User: The target is an RNA polymerase sigma-70 region 4 domain-containing protein from Weissella.

Target sequence: MAISKIFYEYFSGRYSINLKLCDITLNRLNISDATASVYNELKELINRQSETIETTLKVFPKDNQDIITKSYGKDKLTADALAKMYNTTPNHINKVRQKFTQSYKKNGGDVTSHHDILAKLH

Starting minibinder: MEEAYRIYIEAYELQKRLKNATSAAALEEIEREADRLQQDIASLFIALRKAEEEDEDEDEDEEDNELWEKLVEIVDLIQEILKELEKKREEAED

Structure prediction before any mutation:
């Protein structure tokens, strides 16, 4: 799963929705142990990715935290738009994004695909 | 989007039936219909995840966000139905 996609899922709020959808399915009357295991595995993955994102984000300067949040939030602001907002260059914005990606990897950020987990449902 | 709209309408109507339900038989029927809606929303979620997985560079758009917001509305409505069902079944057992 592309790391930029993981960041989008987290900062846009989709991961919160995904967790609720997992809970709805886990509450079904006759859910099999195999199906429950898959949805719990997905919840655990989302929580690990979210925790790593937050620990990675917290050590960045506050302006860079805002740049990252807006880069991957619902609006997906471009490097050009953010450069205007911060009176800087798009190259600087791109370097902040690259550093965040590198830091996520360095912190052991999980990149497992949700599709690979959900494929176990057949 | 049409499937999400259908699920939402059916959940809304099911909630209205639940408000007036008093018999164990009625509650059992509503519970079965709620479970079907949970299956429907789970199937929609899986389909959406599969479609998004194939294109990592696909620009997310306002239509995708609108669909995900509708899913939140459906989930919240189903959770309210399940909570009310549990409450009414406990009352019927005493």
């Amino acid at each position: 799963m592309a790391i930029s996609k993981i960041f989008y899922e987290y900062f846009s709020g989709r991961y919160s929705i995904n967790l609720k959808l997992c809970d709805i399915t886990l509450n079904r009357l006759n859910i099999s142990d195999a199906t429950a295991s898959v949805y719990n595995e997905l919840k655990e993955l989302i929580n690990r990715q979210s925790e790593t994102i937050e620990t990675t984000l917290k050590v960045f300067p506050k302006d860079n935290q805002d740049i990252i949040t807006k880069s991957y939030g619902k609006d997906k602001l471009t490097a050009d738009a953010l450069a205007k907002m911060y009176n800087t260059t798009p190259n600087h914005i791109n370097k902040v994004r690259q550093k965040f990606t590198q830091s996520y990897k360095k912190n052991g950020g999980d990149v497992t695909s949700h599709h690979d987990i959900l494929a176990k449902l057949h | 989007m049409e499937e999400a709209y259908r699920i939402y309408i059916e959940a809304y109507e099911l909630q209205k039936r639940l408000k007036n339900a008093t018999s164990a038989a009625a509650l059992e029927e509503i519970e079965r219909e709620a479970d079907r809606l949970q299956q429907d929303i789970a199937s929609l979620f899986i389909a959406l995840r599969k479609a998004e997985e194939e294109d990592e560079d696909e620009d997310e758009d306002e239509e995708d966000n609108e669909l995900w917001e509708k899913l939140v509305e459906i989930v919240d409505l189903i959770q309210e139905i399940l909570k009310e069902l549990e409450k009414k079944r406990e009352e019927a057992e005493d």

All structures and binding outcomes here are predictions, with no experimental measurements behind them.

In which direction does the first step, K50E+E60L+N65I, push predicted binding?

Advisor: Downward. Binder position 50, in helix 2, almost loses touch with target H115. In the loop, L60 still rests against target K76 but gives up the salt bridge and the packing on Y8, while I65 in helix 3 cannot keep the hydrogen bond to Y8. Any of these substitutions could be responsible, and the starting design remains the reference.

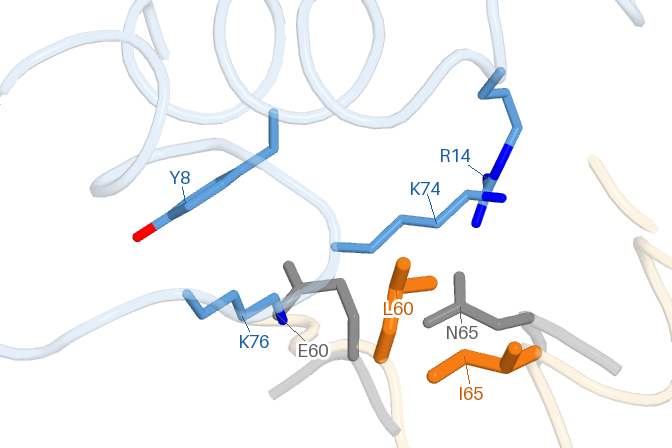
E60L and N65I near target Y8, R14, K74 and K76, with old side chains gray, new ones orange and target residues blue. Here and below, any dashes link polar atoms that lie close in one sampled model; the text follows the consensus of the predictions, so the two can differ.

User: In what direction, if any, would A42I+E56L+E60Q move modelled binding?

Advisor: Downward. The larger I42 reaches target R28 as well as T25, but binder D35 loses its hold on target L29. Q60 drops the contacts with target Y8 and K76, and loop position 56 makes no lasting contact before or after.

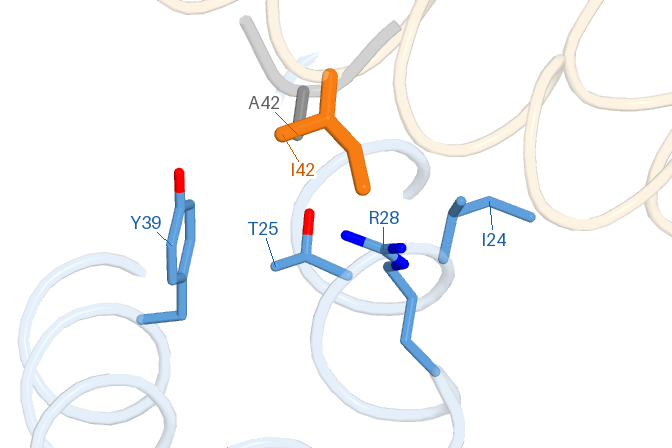
A42I near target I24, T25, R28 and Y39.

User: Should D35Q+R49Y+E60D bind worse than the reference?

Advisor: Yes, it is predicted to be far worse. In helix 2, Y49 hydrogen-bonds to target E9, N18 and H114, but the salt bridge to E9 is gone. So are the bridges from position 35 to target R28 and from 60 to K76. Lost charge pairing or the ring's bulk may contribute, though neither is tested alone.

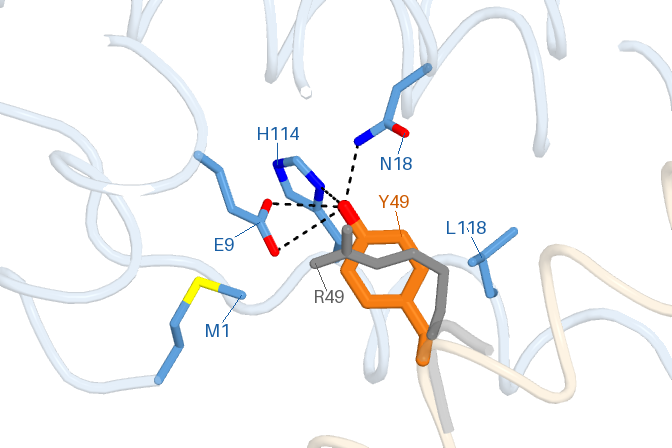
R49Y near target M1, E9, N18, H114 and L118.

User: Is E31P+E56F+E69Q a predicted upgrade or downgrade?

Advisor: Neither; it is a sideways move. F56 gains packing against target K5, while P31 only grazes L29 and Q69 loses the salt bridge to K74. These contacts may be minor, or they may offset each other.

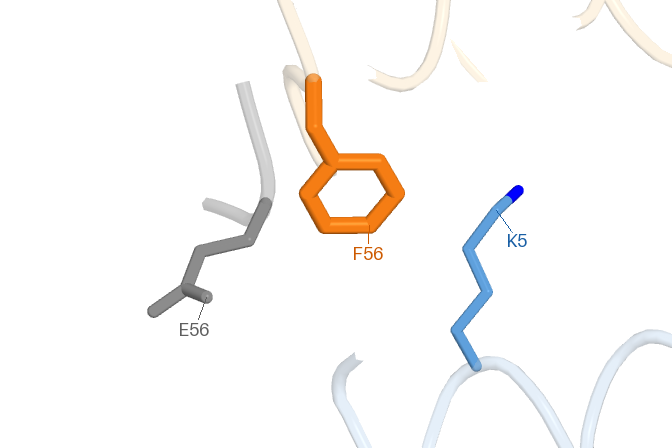
E56F near target K5, with the old binder overlaid on the new pose.

User: Which way does E56G push predicted binding?

Advisor: Nowhere; it stays put. Neither glutamate nor glycine holds on to the target, so this loop side chain appears dispensable.

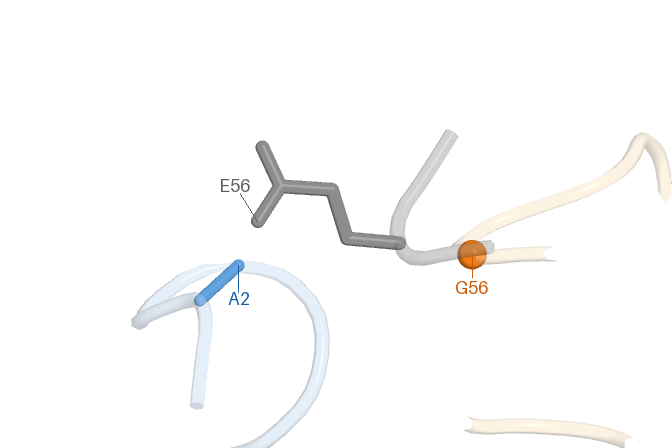
E56G near target A2.

User: Where, if anywhere, would D35E+I41V+Q79V move modelled binding?

Advisor: Downward. E35 only skims target R28 and L29, losing the aspartate's salt bridge and backbone hydrogen bond, and binder Q39 loses its hydrogen bond to R28. The shorter V41 hardly reaches target L21, although V79 still packs against I24. Helix 2 seems to loosen its grip.

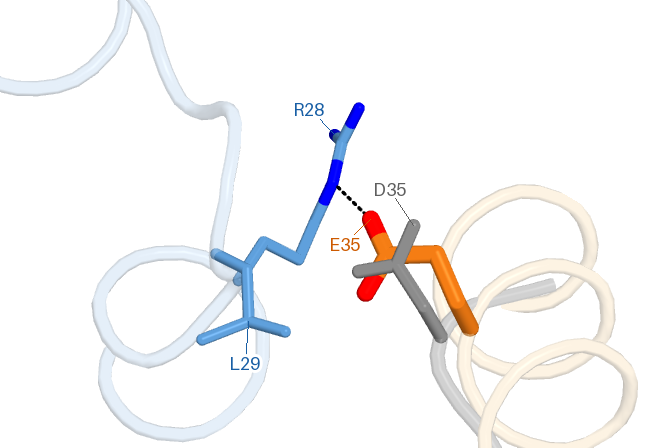
D35E near target R28 and L29.

User: Should Q38K bind worse than the reference?

Advisor: No, the prediction is about the same. The helix 2 lysine keeps the packing on target I24 and R28, and moves its hydrogen bond from the backbone of I24 to that of N27. Binder D35 and Q39 lose their polar links to R28, with no evident net cost.

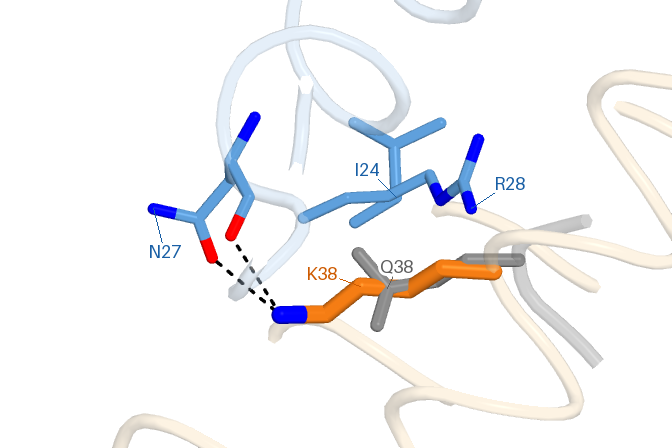
Q38K near target I24, N27 and R28.

User: Is E60Q+N65S+L71M an upgrade or a downgrade in the predictions?

Advisor: A downgrade. M71 in helix 3 packs more fully against target L21, but Q60 and S65 let go of target Y8, and the bridge to K76 disappears. As in the first step, losing both positions' contacts accompanies a decline.

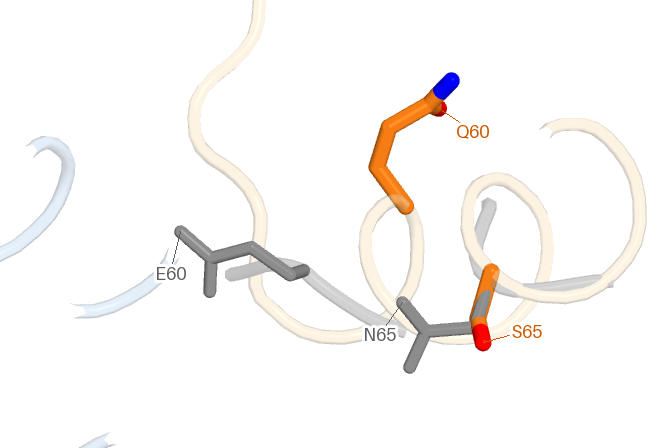
E60Q and N65S, with the old binder overlaid on the new pose and no target residue close enough to draw.

User: In which direction does D64E push computed binding?

Advisor: It stays put. The longer acid in helix 3 forms a salt bridge with target R14, which aspartate only brushes. Binder N65 loses its hydrogen bond to target Y8, perhaps cancelling the gain.

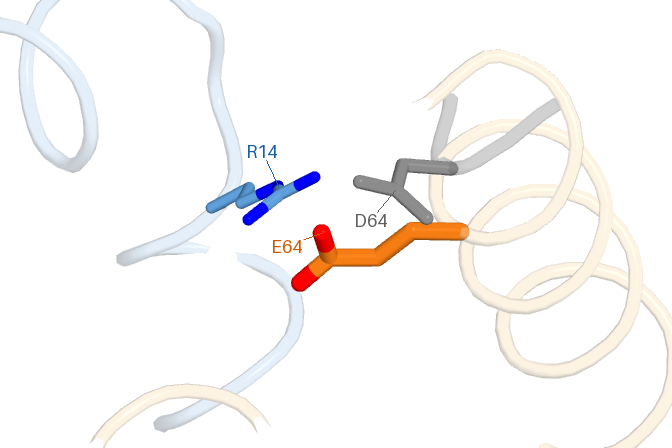
D64E near target R14.

User: In what direction, if any, would R49Q move predicted binding?

Advisor: Upward, and this becomes the reference. Glutamine keeps the packing on target L118 but gives up the salt bridge to E9, and binder N65, W68 and E69 also lose contacts. Those losses do not explain the gain. Possibly a smaller, neutral side chain fits better with the positive target R14 nearby.

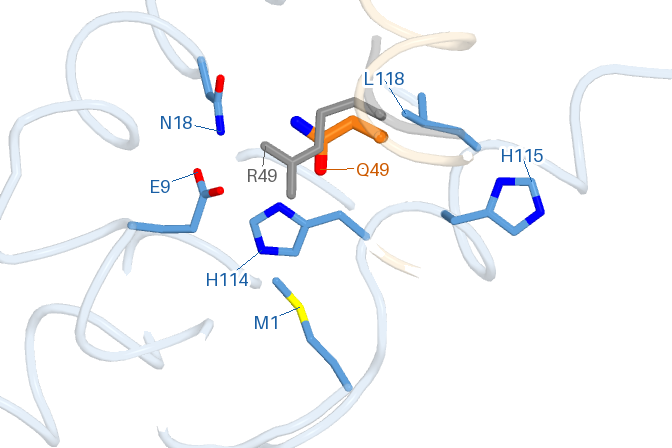
R49Q near target M1, E9, N18, H114, H115 and L118.

User: Should W68E bind worse than this new reference?

Advisor: No, it is expected to be about the same. The helix 3 glutamate still packs against target R14 and I17 and adds salt bridges to R14 and K74. Charge pairing may make up for the missing ring, but the reference keeps W68.

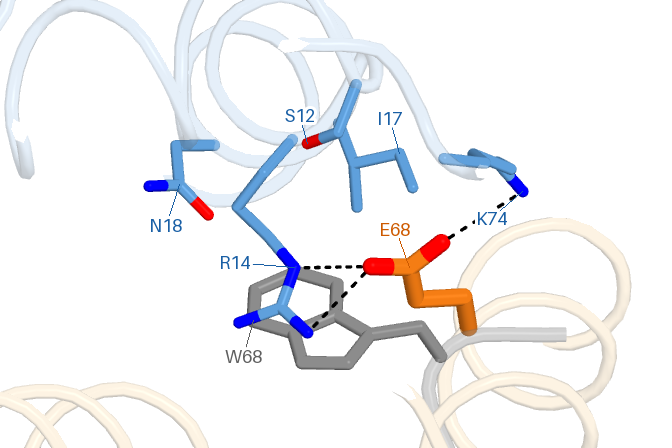
W68E near target S12, R14, I17, N18 and K74.

User: Is F45Y a modelled upgrade or downgrade?

Advisor: A downgrade. In helix 2, F45 nestles among target N18, L21, Y39, L42 and L118. Tyrosine hydrogen-bonds to N18 but loses Y39 and L42, suggesting that the added hydroxyl makes the ring a poorer fit for this largely hydrophobic pocket.

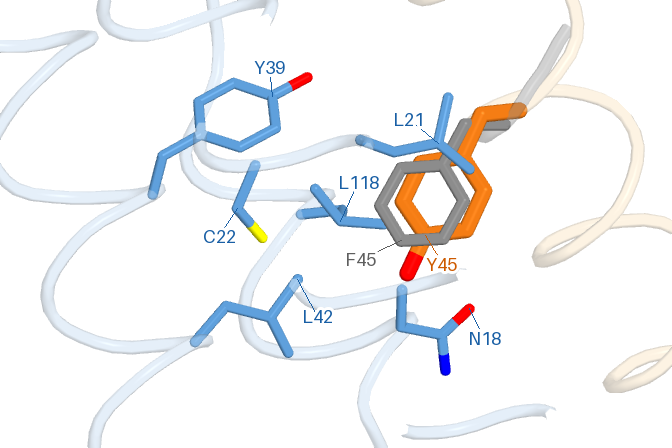
F45Y near target N18, L21, C22, Y39, L42 and L118.

User: Which way does E52Y push predicted binding?

Advisor: Upward, so it joins R49Q in the reference. E52, in helix 2, forms a salt bridge with target R14 but sits close to the like-charged E9. Tyrosine removes that repulsion, packs against target K5, Y8, E9 and R14, and adds a hydrogen bond to the K5 backbone. Binder Q49 also gains a hydrogen bond to E9. Broader packing and charge relief plausibly outweigh the lost bridge.

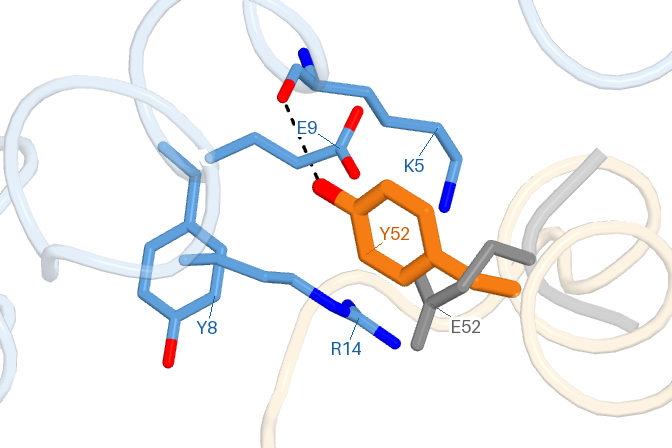
E52Y near target K5, Y8, E9 and R14.

User: Where, if anywhere, would K50I move computed binding?

Advisor: Downward. Both side chains pack against target H115, so the local contact offers no explanation. Elsewhere, binder F45 loses target Y39 and binder Y52 loses R14, which may reflect a shift in how helix 2 sits.

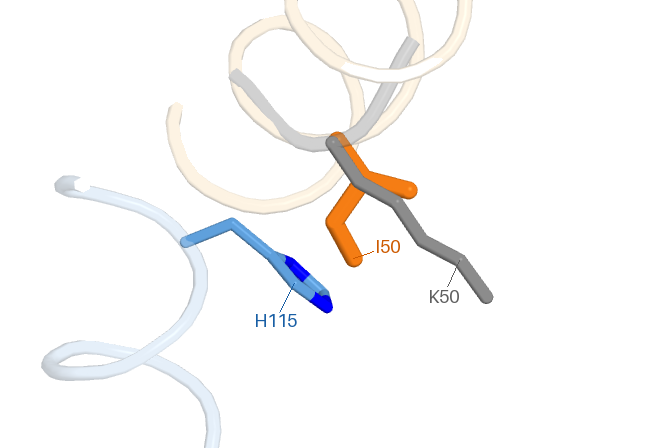
K50I near target H115.

User: Should D35M+K50Y+E58Y bind worse than the reference?

Advisor: Yes, far worse in the prediction. M35 loses the salt bridge to target R28 and the hydrogen bond to the L29 backbone, neither of which a nonpolar side chain can supply. Loop residue Y58 loses hydrogen bonds to target S4 and K76, while Y50 still lies against H115. The lost polar anchors are plausible causes, but the substitutions cannot be separated.

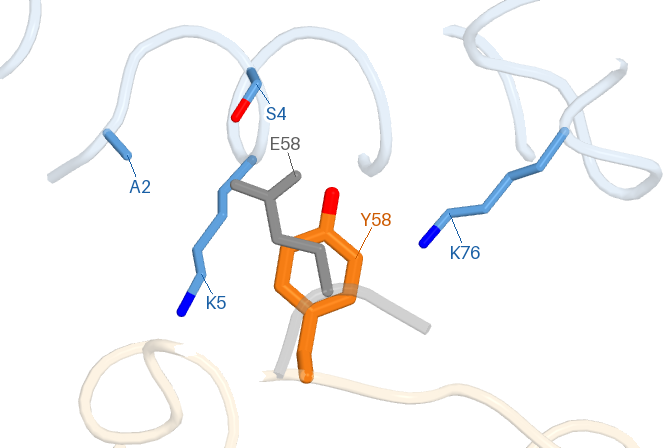
E58Y near target A2, S4, K5 and K76.

User: Is D35E+Q38K+F45H a predicted upgrade or downgrade?

Advisor: An upgrade, and all three carry forward. E35 loses the salt bridge but packs against target R28 and L29 and keeps the backbone hydrogen bond. K38 again bonds to the backbone of target N27. H45 packs less widely than phenylalanine, retaining target L21 and hydrogen-bonding to N18. Tyrosine makes that bond too, so histidine's smaller size may matter. Still, none earns the credit alone: Q38K is neutral by itself earlier, and D35E also appears in a weaker combination.

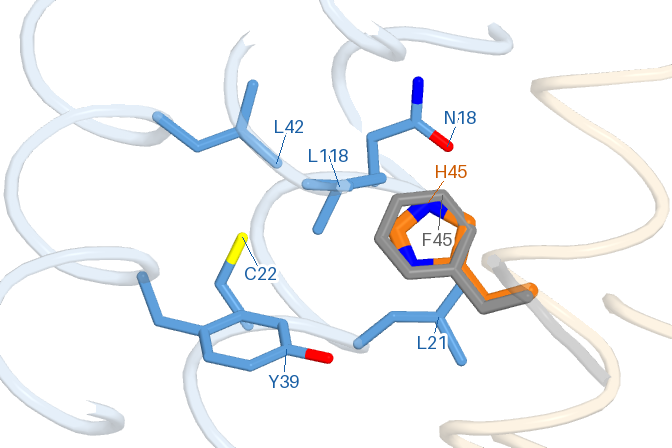
F45H near target N18, L21, C22, Y39, L42 and L118.

User: In which direction does Q39V+E60D+Q79E push modelled binding?

Advisor: Upward, giving a new reference. E79 in helix 3 turns a glancing contact with target K20 into packing and a salt bridge, a plausible though unisolated source of the gain. V39 keeps the packing on target R28. D60 loses target Y8 and K76, so despite the earlier declines, those contacts from position 60 are not essential here.

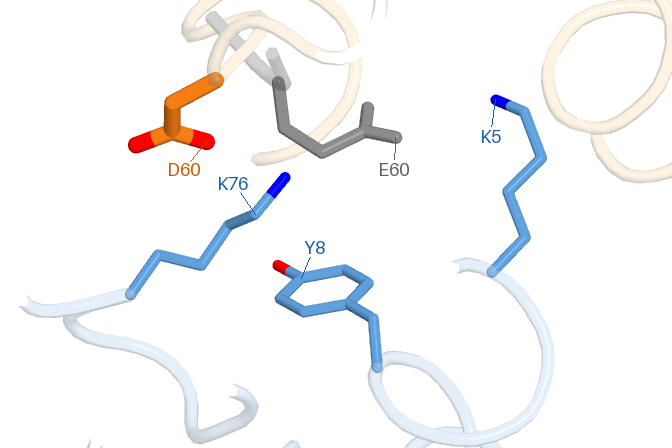
E60D near target K5, Y8 and K76.

User: In what direction, if any, would E53D move predicted binding?

Advisor: No direction; it stays put. The shorter acid in helix 2 keeps the hydrogen bonds to the backbone of target H114 and H115 and remains near the like-charged E9. Its hydrogen bond to S113 becomes simple packing. The reference retains E53.

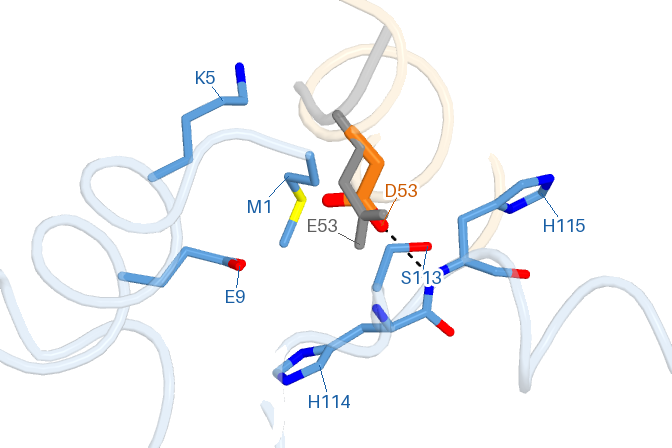
E53D near target M1, K5, E9, S113, H114 and H115.

User: Which design comes out best overall, and what does this target want from a binder?

Advisor: The best carries D35E+Q38K+Q39V+F45H+R49Q+E52Y+E60D+Q79E and is predicted to bind far better than the start, with a confidently modelled interface.

Final sequence: MEEAYRIYIEAYELQKRLKNATSAAALEEIEREAERLKVDIASLHIALQKAYEEDEDEDDDEEDNELWEKLVEIVDLIEEILKELEKKREEAED

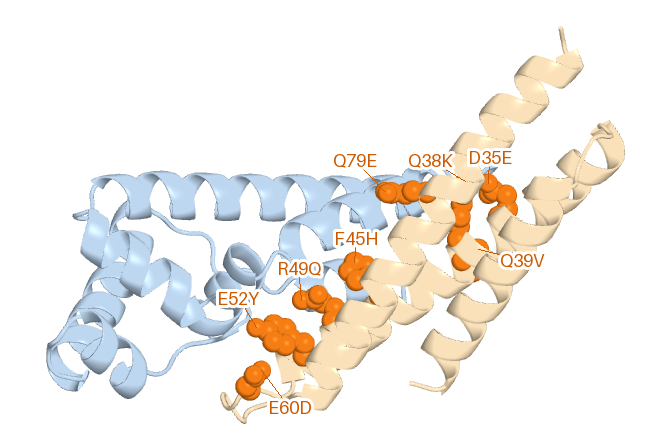
The whole final complex, with the target pale blue, the binder pale orange and side chains that differ from the start as orange spheres.

The predictions favor a binder that grips with helices 2 and 3. The clearest preferences, each from a lone substitution, are neutral glutamine at 49, against target L118, and tyrosine at 52, across target K5, Y8 and E9. They also favor keeping lysine at 50 beside target H115, and accept either acid at 53.

Further along helix 2, they favor an acid at 35 that bonds to the target's L29 backbone, glutamine or lysine at 38 against I24 and R28, and phenylalanine or histidine at 45 against L21. Histidine is supported only in combination, as is glutamate at 79 opposite target K20. In helix 3, hydrophobic L71, V72, V75 and I78 cover target I17, L21 and I24, though their importance is not tested individually. Position 68 accepts tryptophan or glutamate, and loop position 56 is tolerant.

The predictions argue against tyrosine at 45 and isoleucine at 50. Less certainly, they disfavor tyrosine at 49, uncharged residues at 35, and losing the polar contacts of binder E58 and N65. A salt bridge is not valuable by default: adding one at 64 brings no predicted gain, while the favored residues at 49 and 52 each give one up.